Reading a nanobody's interface with an acyl carrier protein

The target, a Pseudomonas acyl carrier protein: MEDKVLRLIEEAMEADEGTLSVGQPLDWDSIAVVAFMALADEHFGKTLSASRLSNCETVDDVIKLVSE

The starting nanobody: QVQLQESGGGLVQPGGSLRLSCAASGFTDSISMVRWYRQAPGEEREFVAFITWRRGITNYADSVKGRFTISRDNGKNTLYLQMNSLKPEDTAVYFCVARLPGARRSWGQGTQVTVSS

In silico complex, binder last:
Amino acid sequence: MEDKVLRLIEEAMEADEGTLSVGQPLDWDSIAVVAFMALADEHFGKTLSASRLSNCETVDDVIKLVSE
Amino acid sequence: QVQLQESGGGLVQPGGSLRLSCAASGFTDSISMVRWYRQAPGEEREFVAFITWRRGITNYADSVKGRFTISRDNGKNTLYLQMNSLKPEDTAVYFCVARLPGARRSWGQGTQVTVSS
């Protein structure tokens, strides 16, 4: 579900719930990327690439990456 | 509703050790990640470490890596932060926090750690 991925991005970035949107530009640091990798494993059992996540420019890019 | 409570702080000499506790109570099924932060007077809160609730995936800030370790109680409702080789710069109030669906970030009182010769 796209909404669940969005909530996990918010948690990884330590942003308040409901403050990010799908088309929004994404500017996250390595700490947030590593947190999202851990959350994706925790919730989806997926191993995501740190380099691919770091190259995502929008929330939608991350949603597409998780959906592969 | 979930409550997280920190404890175990104290005064210790440089090179010493402390174990902090983060006790979770209430409906813990909604917890996905618990983070430890610290804040020295006049400073912004600083990330220390996280652990994911169910799978136990951990990460540490570079400044504490190799010295601090998160672990879990067998009952899985208490997390510990084992702090070894403590330095004066580790002096701070330490917090454990989790985010829940629909909840705004709130900070507890924390537990004071003082590393002083």

The site is mostly helical. Target I31, V34, A35, A38 and L39 form a hydrophobic patch, flanked by acidic E11, E14, D16 and E17 and by D41, E42 and H43. All replacements are in the nanobody, numbered sequentially rather than by an antibody scheme. Every structure and outcome here is a model's prediction, not a measurement.

What does R55K+N59F do to the starting design? In CDR2, R55 forms a salt bridge with target D41, and N59 touches target V34.

Prediction: Binding becomes more likely, by the model, and both replacements stay. K55 keeps the bridge and adds a hydrogen bond to the target's D41 backbone, while F59 offers V34 a nonpolar ring. Either could be responsible.

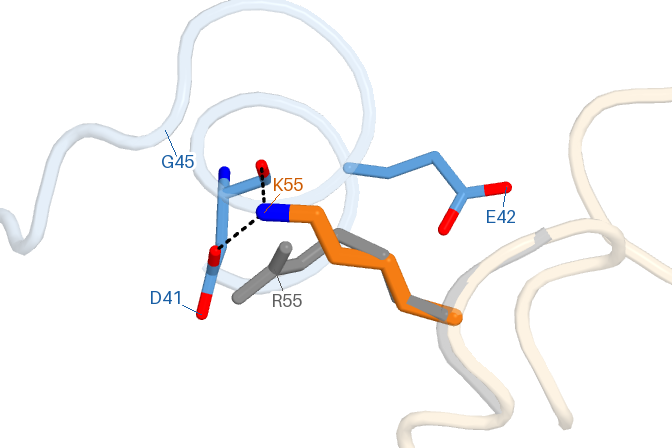
R55K beside target D41, E42 and G45, with the old side chain gray, the new orange and the target blue. In every panel, a dashed line is a polar contact in that particular model; a bond that most other predictions lack is treated as absent in the text.

How about M33R+F59W? CDR1's M33 rests against target A35 and L39, and F59 against target V34.

Prediction: The model finds binding far less likely and cannot place the nanobody reliably. A charge on the hydrophobic patch or an oversized ring could explain it.

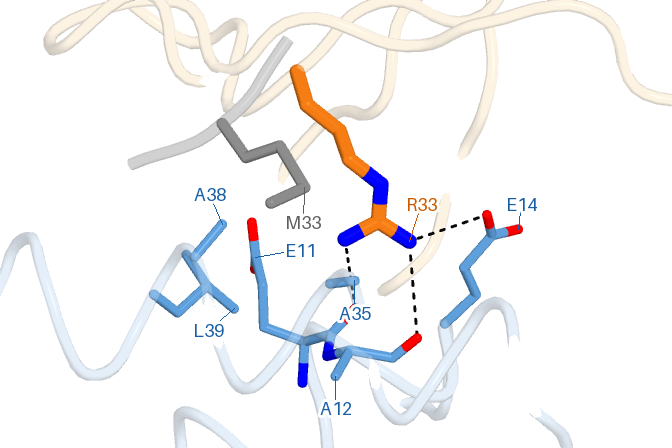
M33R with target E11, A12, E14, A35, A38 and L39.

What happens when K55Y replaces the lysine paired with target D41?

Prediction: This variant is less likely to bind, by the model. Y55 still touches target E42 but loses D41, suggesting that the positive charge matters.

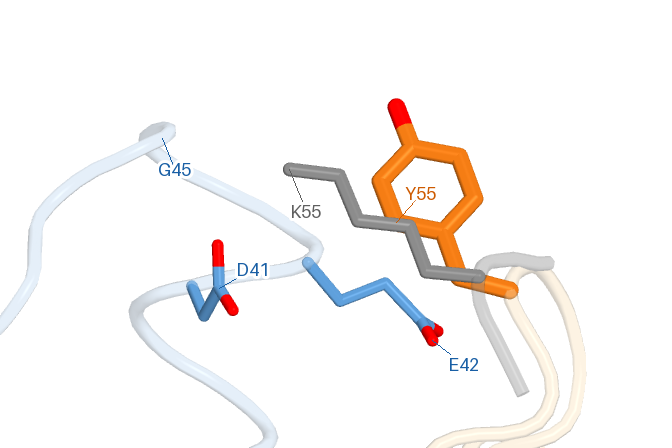
K55Y with target D41, E42 and G45.

In CDR3, R99 lies against target E11 and P101 grazes target E17. What follows from R99S+P101Q?

Prediction: The modelled chance of binding rises, making this the best design so far. S99 hardly reaches E11, but Q101 meets target H43 and binder S32 gains a hydrogen bond to E11. The loop may settle better, though neither replacement can be credited alone.

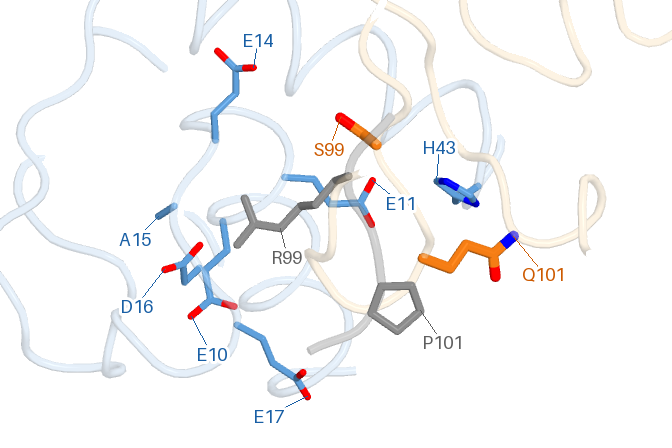
R99S+P101Q with target E10, E11, E14, A15, D16, E17 and H43.

What about S32R+K55G? CDR1's S32 hydrogen-bonds to target E11 and H43, and K55 pairs with target D41.

Prediction: Binding is much less likely, by the model. R32 gains a salt bridge with E11, but G55 gives up D41. That loss, a more flexible loop or arginine's bulk may outweigh the gain.

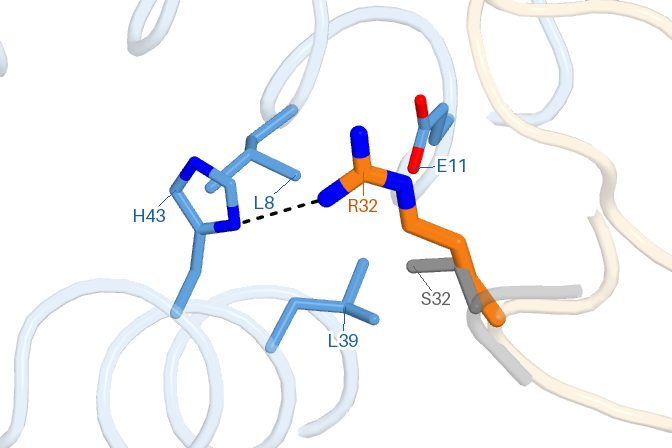
S32R with target L8, E11, L39 and H43.

And S32R+M33L, changing the serine at target E11 and H43 and the methionine at target A35 and L39?

Prediction: The model rates it far less likely to bind. R32 again bridges to E11, while L33 loses L39 and only brushes A35. Leucine may lack the reach, although S32R, common to both setbacks, is also suspect.

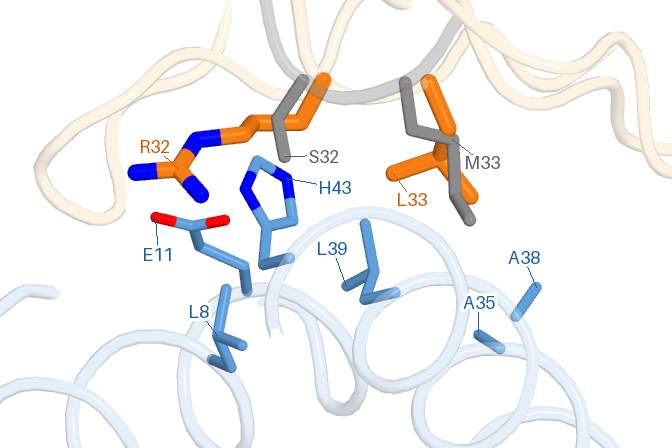
S32R+M33L with target L8, E11, A35, A38, L39 and H43.

CDR2's T52 touches target A38 and hydrogen-bonds to target E42, while S99 skims target E11. How does T52Y+S99R fare?

Prediction: Its modelled likelihood of binding falls sharply, with no dependable pose. Earlier designs accommodated R99, so crowding by tyrosine seems the likelier cause.

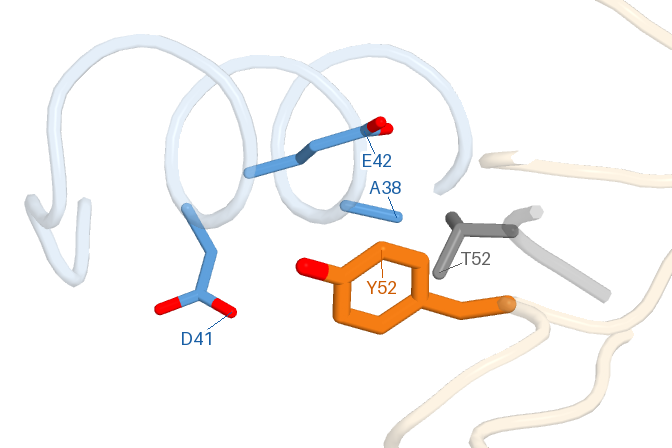
T52Y with target A38, D41 and E42.

What comes of F59L+R105W? F59 contacts target V34, and CDR3's R105 bridges to target D16 and hydrogen-bonds to the target's E14 and A15 backbone.

Prediction: It is about as likely to bind, by the model, and is not kept. L59 retains V34, while W105 lies against target E11 and E14 and hydrogen-bonds to A15 and D16. These contacts may offset the lost charge.

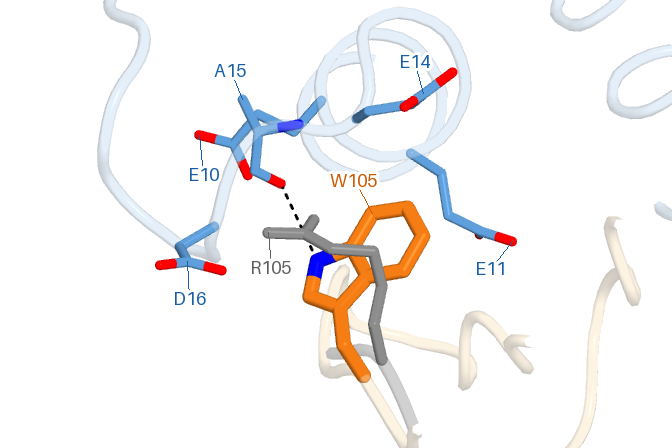
R105W with target E10, E11, E14, A15 and D16.

Where does S32E+K55A lead, given S32's bonds to target E11 and H43 and K55's bridge to target D41?

Prediction: The model considers binding less likely. E32 sits near negatively charged target E11 and E42, and A55 loses D41. Both changes plausibly clash with this acidic surface's preferences.

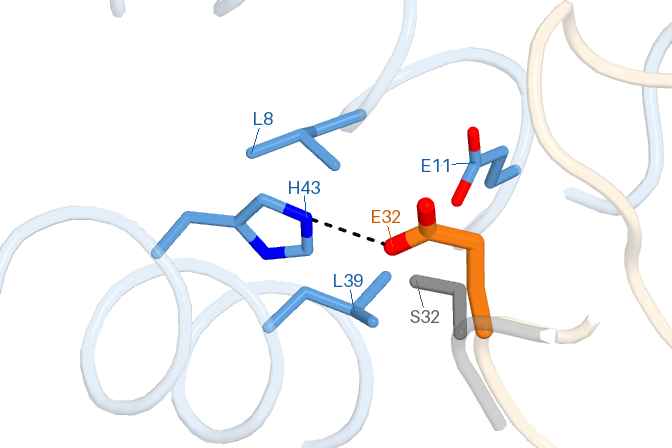
S32E with target L8, E11, L39 and H43.

What does F59I, a single replacement facing target V34, do?

Prediction: The chance of binding drops, by the model. I59 still touches V34, so the contacts do not explain it. Branching close to the backbone may fit less well.

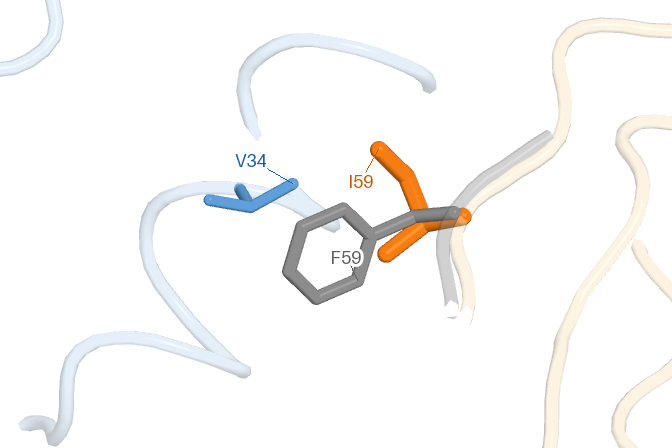
F59I with target V34.

What if T52V swaps the hydroxyl bonded to target E42 for a methyl group?

Prediction: This design is less likely to bind in the model. V52 still touches target A38 and E42 but cannot make the hydrogen bond. Since the shapes are similar, the hydroxyl probably matters.

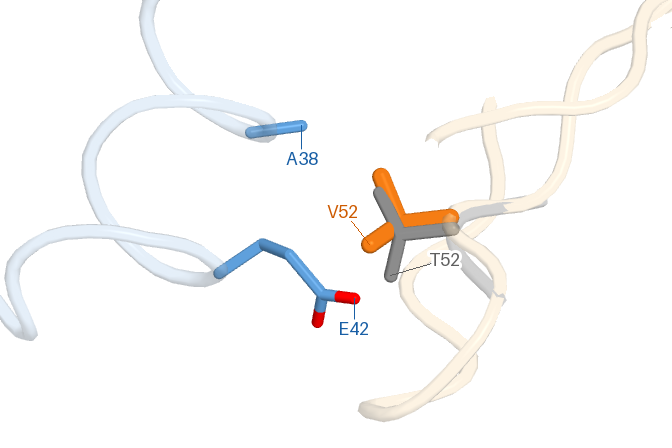
T52V with target A38 and E42.

CDR1's R35 bridges to target E14 and hydrogen-bonds to the target's E11 and A12 backbone, while CDR2's F50 covers target V34, A35 and A38. What does R35N+F50Y bring?

Prediction: Binding is far less likely, by the model, and no trustworthy pose emerges. Asparagine lacks arginine's reach and charge, and tyrosine may bury a hydroxyl in the hydrophobic patch.

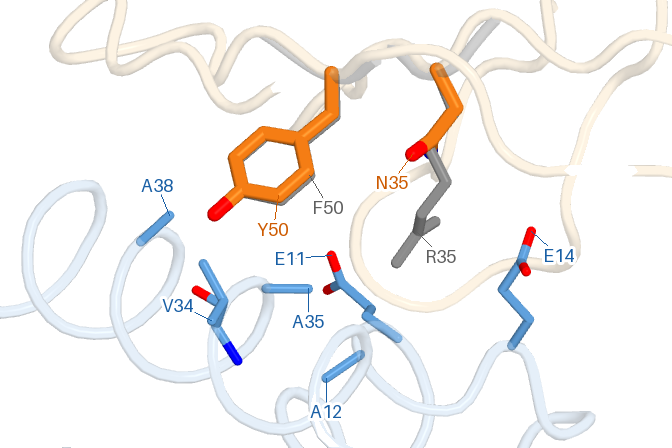
R35N+F50Y laid onto the earlier design's pose, with target E11, A12, E14, V34, A35 and A38.

How does R35K+I57N compare? R35 holds target E11, A12 and E14, and CDR2's I57 leans on target A38 and D41.

Prediction: The model judges it less likely to bind. K35 keeps the E14 bridge without the backbone bonds, and N57 hydrogen-bonds to D41 but leaves A38. Arginine's branched tip, isoleucine's nonpolar surface or both may be missed.

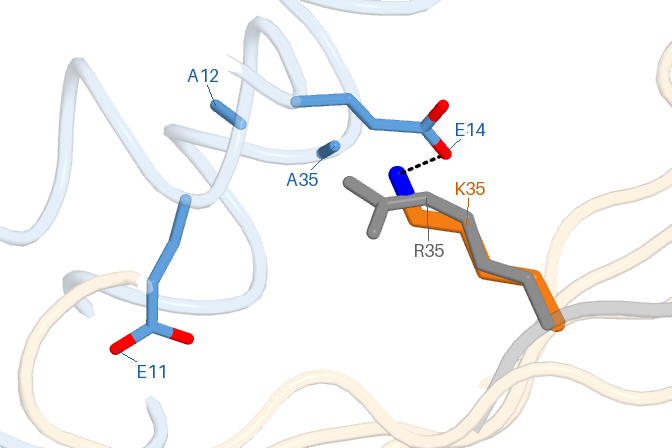
R35K with target E11, A12, E14 and A35.

What about T52Y+I57L, where T52 meets target A38 and E42, and I57 meets target A38 and D41?

Prediction: Modelled binding becomes much less likely, and the pose is uncertain. T52Y has now accompanied this result with different partners, suggesting too little room for its ring.

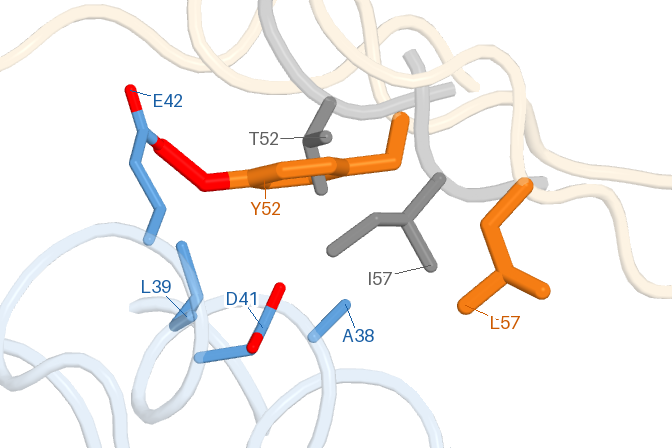
T52Y+I57L with target A38, L39, D41 and E42.

S32 bonds to target E11 and H43, and R105 to target E14, A15 and D16. What is the effect of S32G+R105Y?

Prediction: The variant is far less likely to bind, by the model. G32 loses serine's hydrogen bonds, and Y105 bonds to the target's E10 and A15 backbone but leaves D16. An aromatic at 105 seemed tolerable earlier, which points tentatively to glycine.

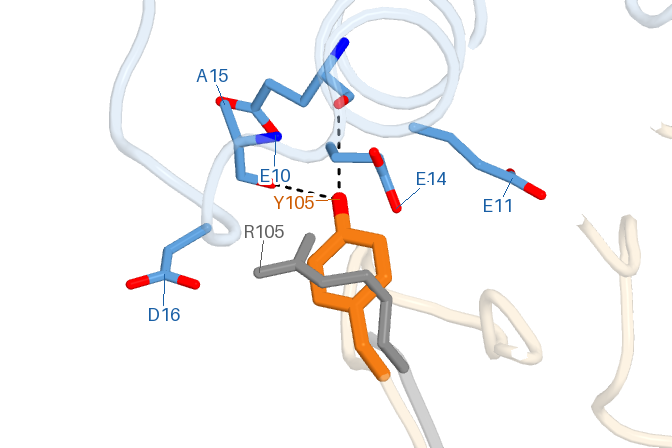
R105Y with target E10, E11, E14, A15 and D16.

What does L100F do at a CDR3 position that only grazes target E11?

Prediction: The model finds it more likely to bind, and F100 is carried forward. The ring itself scarcely touches E11, but binder S99 now hydrogen-bonds to E11 and binder Q101 reaches target L8, while binder A103 loses some contacts. The benefit may come from reshaping the loop.

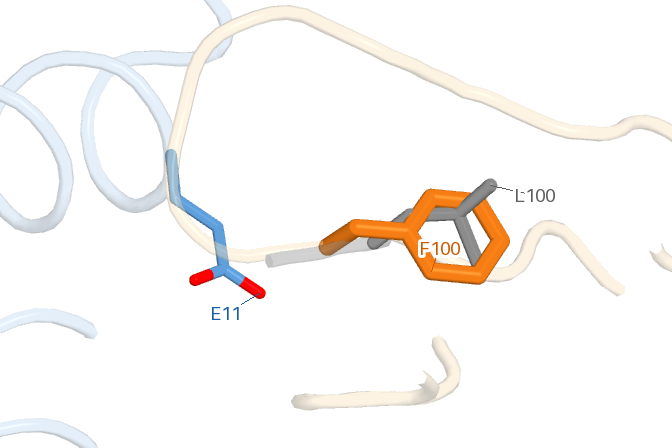
L100F with target E11.

How does R54K+F100Y fare? CDR2's R54 hydrogen-bonds to target E42 through both its backbone and its side chain, and F100 brushes target E11.

Prediction: Binding is less likely, by the model. K54 keeps only its own backbone's bond, Y100 makes no lasting target contact, and binder Q101 loses target L8 and H43. Either the lost bond or a shifted CDR3 could be the cause.

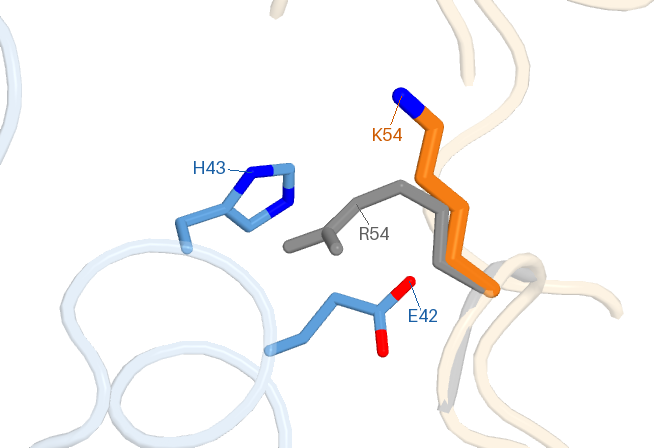
R54K with target E42 and H43.

The best design overall carries R55K+N59F+R99S+L100F+P101Q. By the model, it is far more likely to bind than the start, and its interface is confidently predicted.

Its sequence: QVQLQESGGGLVQPGGSLRLSCAASGFTDSISMVRWYRQAPGEEREFVAFITWRKGITFYADSVKGRFTISRDNGKNTLYLQMNSLKPEDTAVYFCVASFQGARRSWGQGTQVTVSS

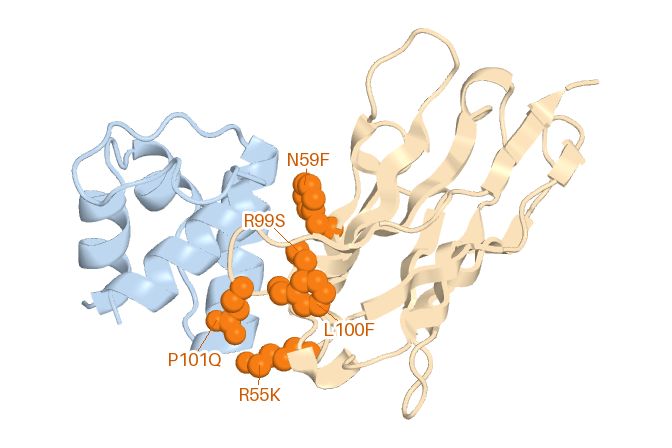
The final complex, target pale blue and binder pale orange, with side chains that differ from the start as orange spheres.

What, then, does this target want? The predictions favor nonpolar cover for its hydrophobic patch, supplied by binder M33, F47, F50, I57 and F59. At the acidic edges they favor binder R35 reaching the target's E11 and A12 backbone, binder K55 paired with target D41, and small hydroxyl side chains: binder S32 at target E11 and H43, and binder T52 at target E42. In CDR3, S99 and Q101 supply hydrogen bonds, with F100 perhaps positioning them.

The predictions argue against removing the charge at binder position 55 or the hydroxyl at 52, and against isoleucine at 59. Evidence from paired replacements also discourages tyrosine at 52, charge on the hydrophobic patch, and arginine, glutamate or glycine at 32. Even on this acidic target, an extra salt bridge does not guarantee a better prediction.